# Mutating a minibinder against a Pontibacter STAS/SEC14 domain-containing protein

Target sequence (possibly one domain of the protein): MILHKDGLFILDYDVASDILVVKWFASDTATSPELSYTMQILVEKVRSYDIKRLLIDAREDVVAVSDEEYVELNVSFAKNLVSTRLERVARLGTTNINRENFVKELVADLQTLPETHIVYKEFNDQATAKEWLQDSNRRDS

Starting binder: SLSPRERRVVDELRELYRRVKERNPDSSTFSREDMAAVLDILEEGGVKSRSELREIYRELRESGDERLAQYLAAAIPFFPF

Structure prediction before any mutation:
């Protein structure tokens, strides 16, 4: 069920599995206010549908996030997202090397991070990610 | 070296963590409320760039605030970009 679609991103929700898939399309021209708006729509849908499982399909690059706005944009989103009732977030890989290097620099080893109420994991394969998202008695692999 | 703004953010993060430990001295779980509070401190403190967040994170690691640095790092995977 498509909850939202425009030129920047798509939100596709499977009610049966309670999985929301978000995909931002590749863009040379997306601005920080436009990305912020896409993030607000995403959080609104997570809240209104009481969504528990999020799959971030990051296999396409988003260009034009300036370093001067990067943390502000992402912190605002993360703050709103962690206030929801999400239980699991899966991410499909990325070609955005700057994001990946920054995340790895600050997150040296996910196995050493504190336990959180939202469990996060990265995948290279959508079917495997969806299987992990649906695993109700969590396991750590 | 930390800017005055970065130092204020570090001090606020340390104060938050002190309160978290007082409430739950034996807890190893980073609650949604505590994660939101960390992110609030970053947002209200005006942390905008990767460089600023790196300096804050590095300061916490180097000063021995390892657990607090891990709490900050636990929020980073939720950055979609």
């Amino acid at each position: 069920m498509i909850l939202h679609k425009d030129g920047l991103f798509i939100l596709d929700y499977d009610v049966a599995s309670d999985i929301l898939v978000v995909k931002w399309f590749a863009s040379d021209t997306a601005t920080s206010p436009e990305l912020s708006y896409t993030m607000q729509i995403l959080v609104e849908k997570v809240r209104s549908y009481d969504i528990k499982r999020l799959l971030i399909d990051a296999r396409e690059d988003v260009v034009a996030v300036s370093d001067e706005e990067y943390v502000e944009l992402n912190v605002s989103f993360a703050k709103n997202l962690v206030s929801t009732r999400l239980e699991r977030v899966a991410r499909l890989g990325t070609t955005n090397i700057n994001r990946e290097n920054f995340v790895k620099e600050l997150v040296a080893d996910l196995q050493t991070l504190p336990e959180t109420h939202i469990v996060y994991k990265e995948f290279n394969d959508q079917a495997t990610a969806k299987e992990w998202l649906q695993d109700s008695n969590r396991r750590d692999s | 070296s930390l800017s005055p703004r970065e130092r204020r953010v570090v001090d606020e993060l340390r104060e938050l963590y002190r309160r978290v430990k007082e409430r739950n001295p034996d807890s190893s779980t980073f609650s949604r409320e505590d994660m939101a509070a960390v992110l609030d401190i970053l947002e209200e403190g005006g942390v905008k760039s990767r460089s600023e967040l790196r300096e804050i994170y590095r300061e916490l690691r180097e000063s021995g605030d390892e657990r607090l640095a891990q709490y900050l790092a636990a929020a980073i995977p939720f950055f979609p970009f």

The site spans two target helices, one running through Tyr70 and Lys79 and the other through Phe102 and Leu106, together with nearby strands and loops. Binder helices 2, 3 and 4 lie against this surface, while the binder's tail, Phe79 to Phe81, reaches toward target Trp24, Leu35 and Met39.

All structures here are modeled and all binding outcomes are predicted from them, with nothing measured. The starting design is the first lead.

## Round 1

The pair p.Arg32Gln + p.Phe79Met greatly weakens predicted binding. In binder helix 2, Arg32 hydrogen-bonds to the backbone of target Thr84 and Leu86, whereas the shorter glutamine bonds to Val82. In the tail, methionine keeps the phenylalanine's contacts with target Tyr70 and Asn74 but loses Val75 and Ala78. Either change could account for the drop.

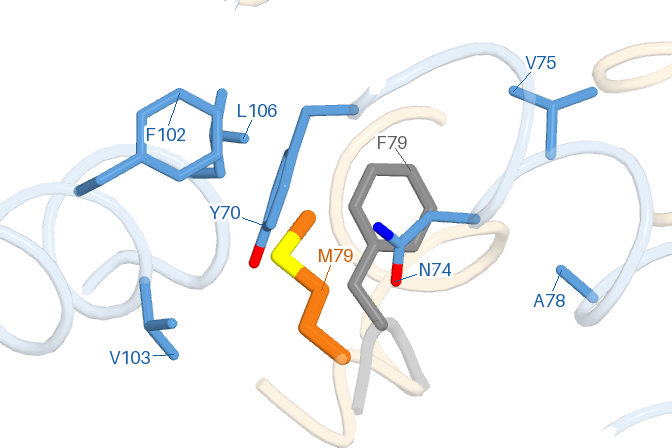
The p.Phe79Met site near target Tyr70, Asn74, Val75 and Ala78, with the old side chain gray, the new one orange and target residues blue. Dashes in these pictures mark polar contacts in a single prediction; the text follows the consensus of the predictions, so the two can differ.

## Round 2

Predicted binding after p.Asp40Ser + p.Phe81Tyr is much weaker. The variant has no reliable placement, so only the old contacts offer clues. Serine cannot reproduce the salt bridge from binder helix 2 to target Lys79, and tyrosine adds a hydroxyl to a ring that sits among nonpolar target Trp24, Leu35, Met39 and Val62.

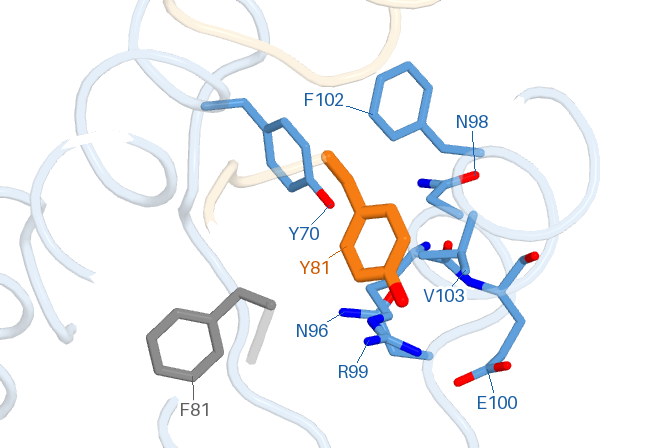
The p.Phe81Tyr mutation, overlaid on the earlier pose, near target Tyr70, Arg99 and Phe102.

## Round 3

Following p.Arg32Met + p.Phe79Tyr, the binder is expected to hold the target far less tightly. No dependable complex emerges. Methionine lacks the groups that donate hydrogen bonds to target Thr84 and Leu86, and the tyrosine hydroxyl may be costly to bury beside target Val75 and Ala78.

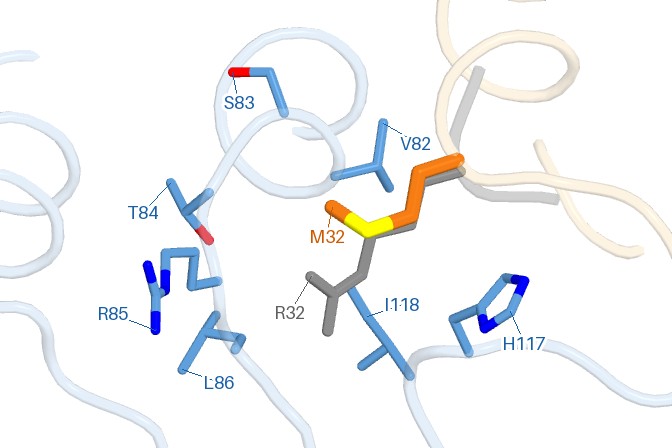
The p.Arg32Met mutation, overlaid on the earlier pose, near target Thr84, Leu86 and His117.

## Round 4

Logged p.Pro77Ala + p.Phe78Leu. Predicted affinity for the target: improved. In binder helix 4, Ala77 still touches target Tyr120 but loses the proline's backbone bond to Arg99. Binder Leu78 only grazes target Val89, Ile118 and their neighbors, where phenylalanine rested against Val89, Ile118 and Tyr120.

These lighter contacts do not explain the gain. Alanine may suit the helix better, or leucine may fit the hydrophobic patch more easily. Both mutations enter the current lead.

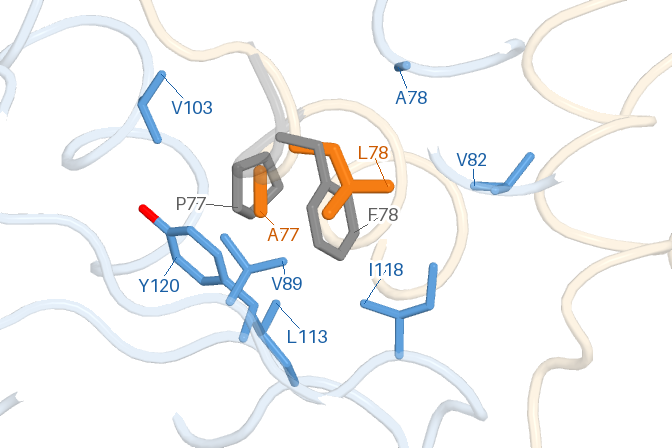
The p.Pro77Ala + p.Phe78Leu pair beside target Val89, Ile118 and Tyr120.

## Round 5

Summary for p.Phe30Met + p.Arg67Leu: a neutral change in predicted binding. Binder loop residue 30 keeps its backbone hydrogen bonds to target Glu115 and His117, which need no aromatic ring. In helix 4, Leu67 gives up the arginine's contact with target Pro114 at no evident net cost. The lead stands.

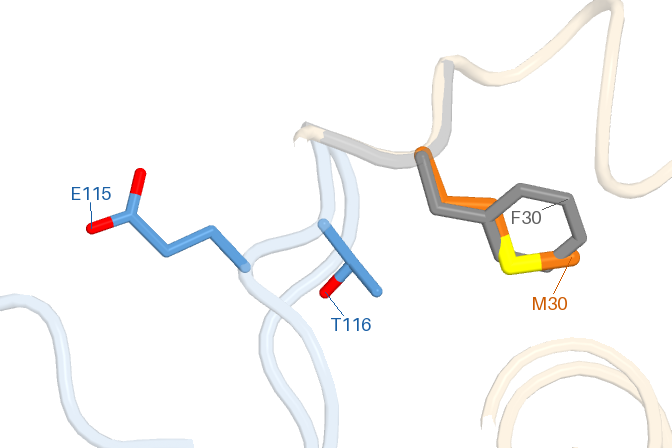
The p.Phe30Met site beside target Glu115 and Thr116.

## Round 6

The pair p.Phe30Met + p.Lys48Pro has essentially no effect on predicted binding. Methionine again lies against target Thr116. Proline, in the loop before binder helix 3, has no backbone NH; the lysine's backbone bond to target Glu68 disappears, leaving a faint contact with Val71. That bond appears dispensable, though neither mutation is kept.

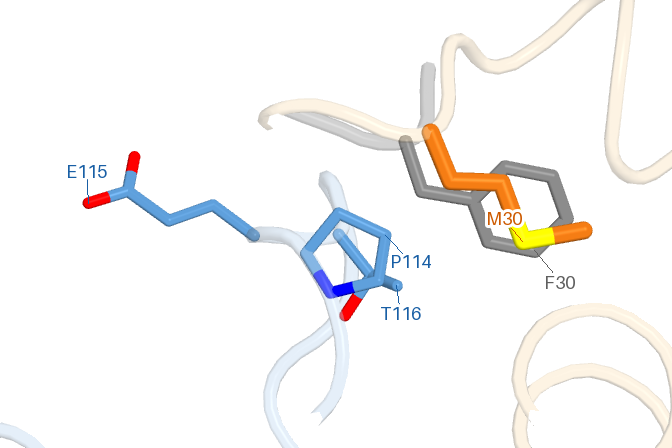
The p.Phe30Met site beside target Pro114, Glu115 and Thr116.

## Round 7

Modeled binding after p.Phe30Tyr + p.Leu78Gln is much weaker. The binder cannot be placed with confidence. Glutamine would bring a polar amide to target Val82, Val89 and Ile118, whose side chains offer no hydrogen-bond partner. This is a plausible cause, although the tyrosine near target Thr116 may contribute.

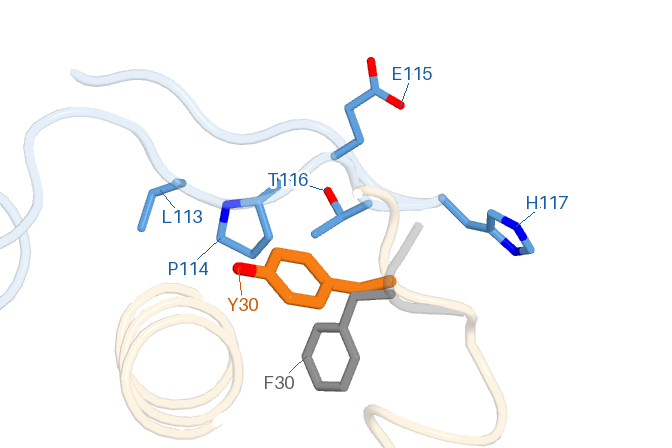
The p.Phe30Tyr mutation, overlaid on the earlier pose, along target Leu113 to His117.

## Round 8

Following p.Ala73Gly + p.Phe81Ala, the design is predicted to bind far less tightly. Its position on the target is uncertain. Alanine removes the terminal ring that fills the space by target Trp24, Leu35 and Met39. Binder Ala73 only brushes target Leu106 and Leu113, but a flexible glycine there may loosen helix 4.

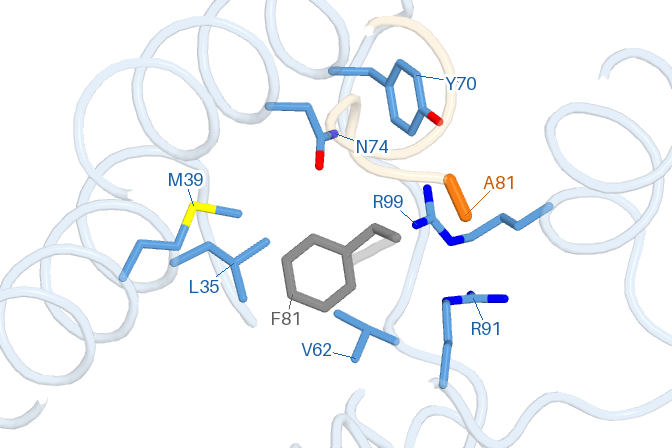
The p.Phe81Ala mutation, overlaid on the earlier pose, near target Leu35, Met39 and Val62.

## Round 9

Logged p.Glu43Gln + p.Ala74Leu. Computed affinity for the target: improved. In binder helix 4, Ala74 touches target Pro114, whereas the longer leucine reaches Leu110, Leu113 and Thr116. In helix 2, Gln43 replaces a salt bridge to target Lys79 with a hydrogen bond.

Extra nonpolar burial is a likely benefit, though the mutations are not tested separately. The gain comes even as binder Phe30 loses its backbone bonds to the target. Both mutations join the current lead.

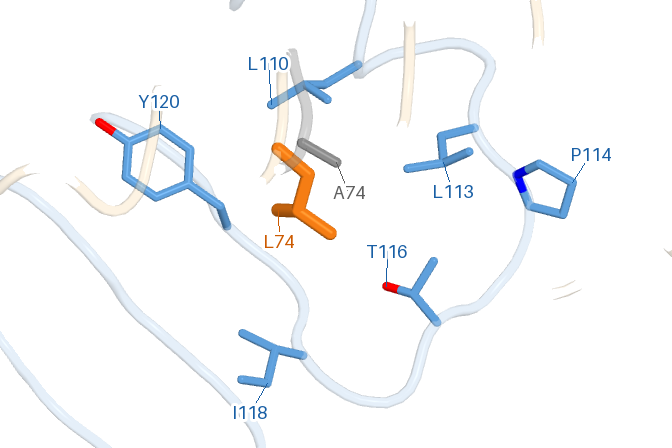
The p.Ala74Leu site among target Leu110, Leu113, Pro114 and Thr116.

## Round 10

Summary for p.Arg50Leu + p.Pro80Phe: a large predicted setback. In binder helix 3, Leu50 loses the salt bridge to target Asp67 and the contact with Phe102. In the tail, Pro80 nestles against target Trp24, Met39, Ile56 and Phe77, while phenylalanine makes only glancing contacts, suggesting that the pocket suits a compact ring.

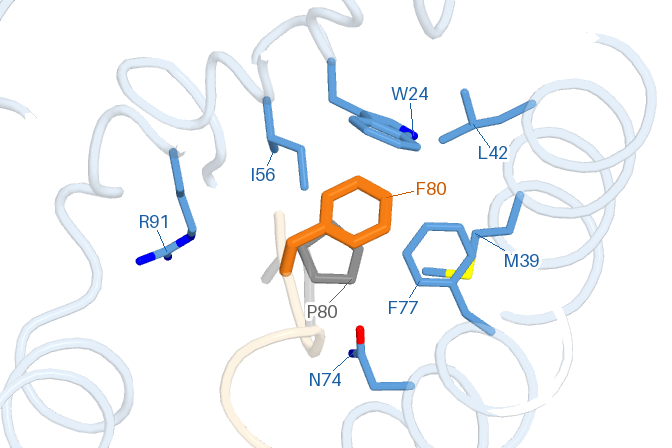
The p.Pro80Phe site near target Trp24, Met39, Ile56 and Phe77.

## Round 11

The pair p.Lys48Arg + p.Tyr57His leaves predicted binding about unchanged. Arginine preserves the backbone bond to target Glu68. In binder helix 3, histidine no longer touches target Glu105 but retains the Leu106 contact and the hydrogen bond to Asp109. Similar chemistry seems to do a similar job, and the lead stands.

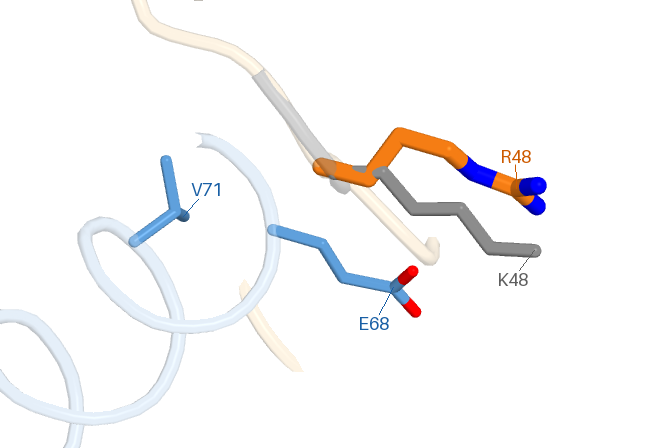
The p.Lys48Arg site beside target Glu68 and Val71.

## Round 12

Predicted binding after p.Tyr57Phe + p.Pro80Phe is much weaker. Without its hydroxyl, binder residue 57 loses the bond to target Asp109 and touches only Leu106. Binder Phe80 again misses the proline's pocket, this time lying against target Tyr70 and Phe102. The repetition casts suspicion on position 80 without isolating it.

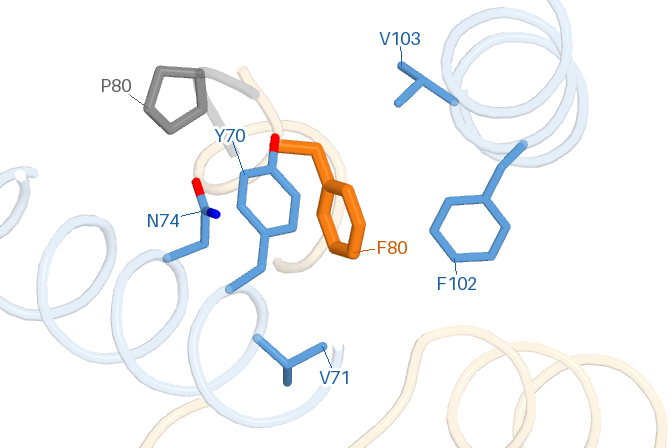
The p.Pro80Phe site near target Tyr70, Asn74 and Phe102, with the old binder overlaid on the new pose.

## Round 13

Following p.Pro80Phe + p.Phe81Asn, the design is expected to bind far less tightly. Binder Phe80 shifts to target Tyr70, Asn74 and Val75. The small, polar Asn81 keeps target Trp24 but loses Leu35, Met39, Asp61 and Val63. New backbone bonds to target Asn74 and Arg99 apparently cannot replace the tail's hydrophobic fit.

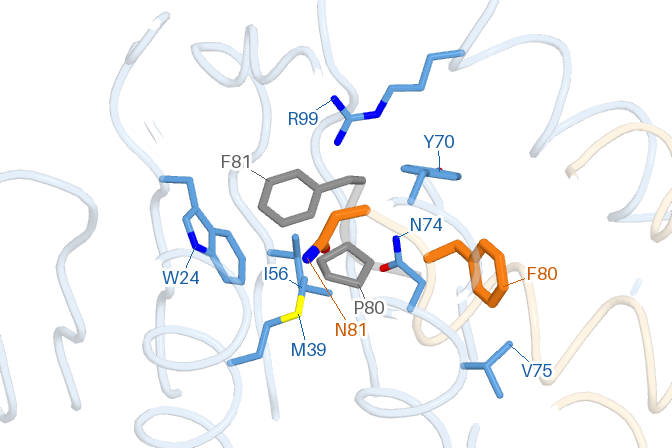
The p.Pro80Phe + p.Phe81Asn pair near target Trp24, Met39, Tyr70 and Asn74.

## Round 14

Logged p.Arg50His + p.Leu53Tyr. Predicted affinity for the target: sharply worsened. Histidine, usually uncharged, exchanges the salt bridge to target Asp67 for a hydrogen bond. Further along binder helix 3, tyrosine meets target Val71 and Phe102 just as leucine does. Elsewhere, binder Arg58 loses its salt bridge to target Glu105. These shifts hardly explain so large a drop; crowding by the larger ring is one possibility.

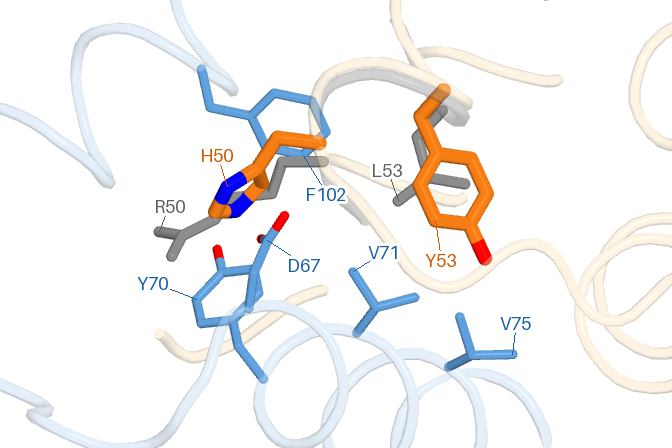
The p.Arg50His + p.Leu53Tyr pair beside target Asp67, Tyr70, Val71 and Phe102.

## Round 15

Summary for p.Arg50Glu + p.Tyr71Phe: a neutral change in modeled binding. With its charge reversed, binder residue 50 leaves target Asp67 and forms a salt bridge with Arg99, while still touching Tyr70 and Phe102. The new partner may compensate for the old. In binder helix 4, Phe71 keeps target Leu113 but loses Thr116. Neither mutation is carried forward.

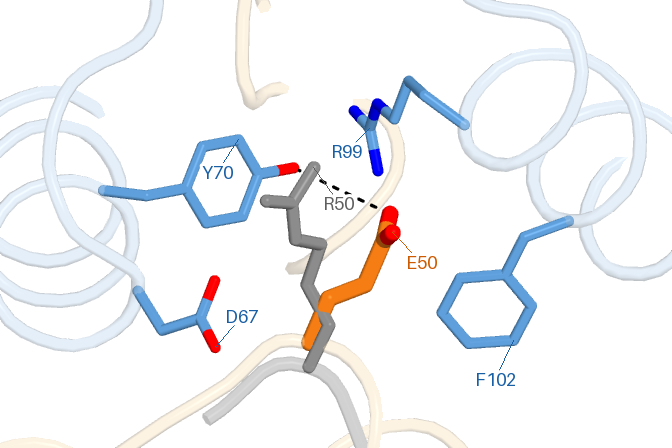
The p.Arg50Glu site among target Asp67, Tyr70, Arg99 and Phe102.

## Round 16

The pair p.Ala36Asn + p.Phe81Gly severely weakens predicted binding. No trustworthy bound arrangement is found. Glycine removes the side chain facing target Trp24, Leu35 and Met39 and probably makes the tail floppier. In binder helix 2, asparagine adds a polar group where alanine skims target Lys79 and Val82.

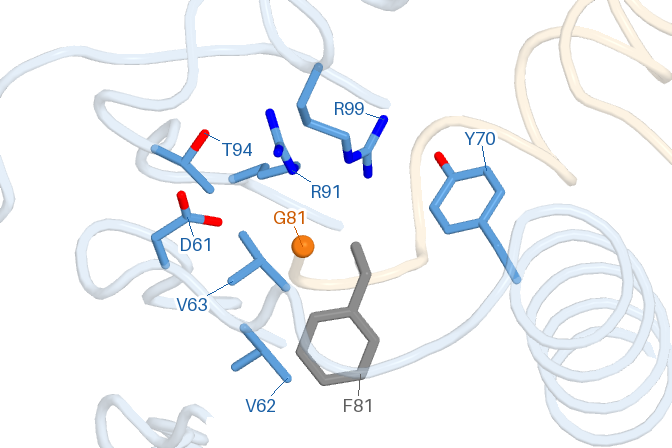
The p.Phe81Gly site near target Asp61, Val62, Val63 and Tyr70.

## Round 17

Computed binding after p.Leu53Thr + p.Ala73Ile is weaker. The shorter threonine keeps target Phe102 but loses Val71, while isoleucine adds target Val107 to the alanine's Leu106 and Leu110 contacts. The lost packing may outweigh the gain. Both new residues also branch at the beta carbon, which helices tend to disfavor.

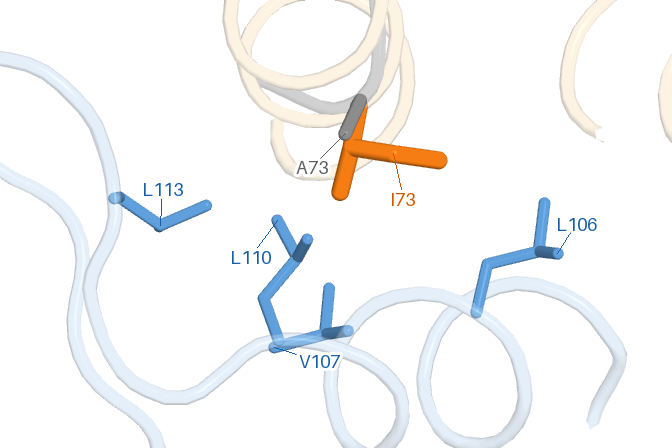
The p.Ala73Ile site beside target Leu106, Val107, Leu110 and Leu113.

## Round 18

Following p.Ala36Trp + p.Gln43Trp, the design is predicted to bind about as tightly as the current lead. In binder helix 2, Trp36 lies against target Lys79 and Val82, which alanine scarcely reaches. Binder Trp43 trades the hydrogen bond to target Lys79 for contact with Glu72 and Val75. This face seems to accept bulk without net benefit, and the lead stands.

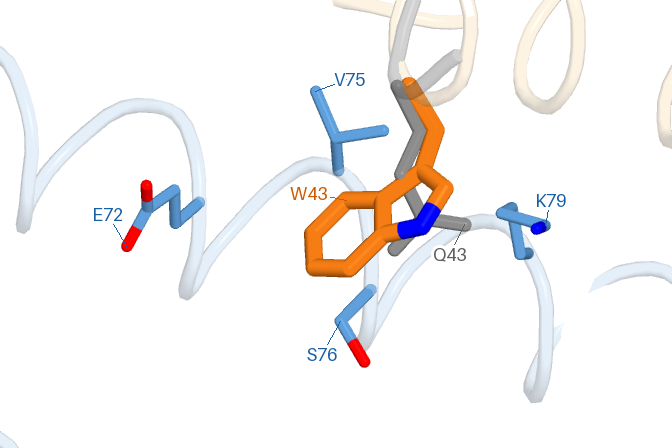
The p.Gln43Trp site beside target Glu72, Val75, Ser76 and Lys79.

## Final design and what the target favors

The best design carries p.Glu43Gln + p.Ala74Leu + p.Pro77Ala + p.Phe78Leu, from rounds 4 and 9. It is predicted to bind better than the start, with a confidently modeled interface.

Final binder: SLSPRERRVVDELRELYRRVKERNPDSSTFSREDMAAVLDILQEGGVKSRSELREIYRELRESGDERLAQYLALAIALFPF

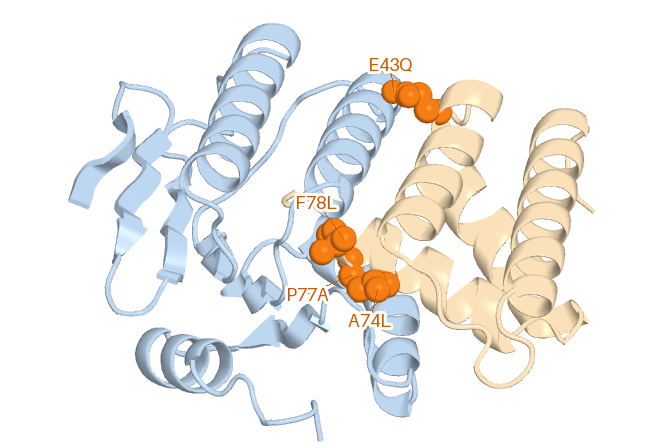
The final complex, with the target pale blue, the binder pale orange and side chains that differ from the start as orange spheres.

Because mutations come in pairs, preferences at single positions are inferences. The predictions most consistently favor the binder's hydrophobic tail: Phe79 against target Tyr70 and Val75, compact Pro80 by target Trp24 and Ile56, and Phe81 by target Leu35 and Met39. Every variant that alters this tail fares far worse.

On binder helix 4, they favor nonpolar, helix-friendly residues: leucine at 74 facing target Leu110 and Leu113, leucine at 78 facing target Val89, and alanine at 73 and 77. On helix 3, they favor leucine at 53 and a charged residue at 50 that can pair with target Asp67 or Arg99. On helix 2, they support keeping Arg32 against the target backbone and Asp40 and Gln43 beside target Lys79.

Binder positions 30, 36, 48, 57, 67 and 71 each accept at least one substitution in a neutral pair. The changes to avoid, by these predictions, are enlarging Pro80, shrinking Phe81, making positions 78, 79 or 81 more polar, and removing the charge at 32, 40 or 50.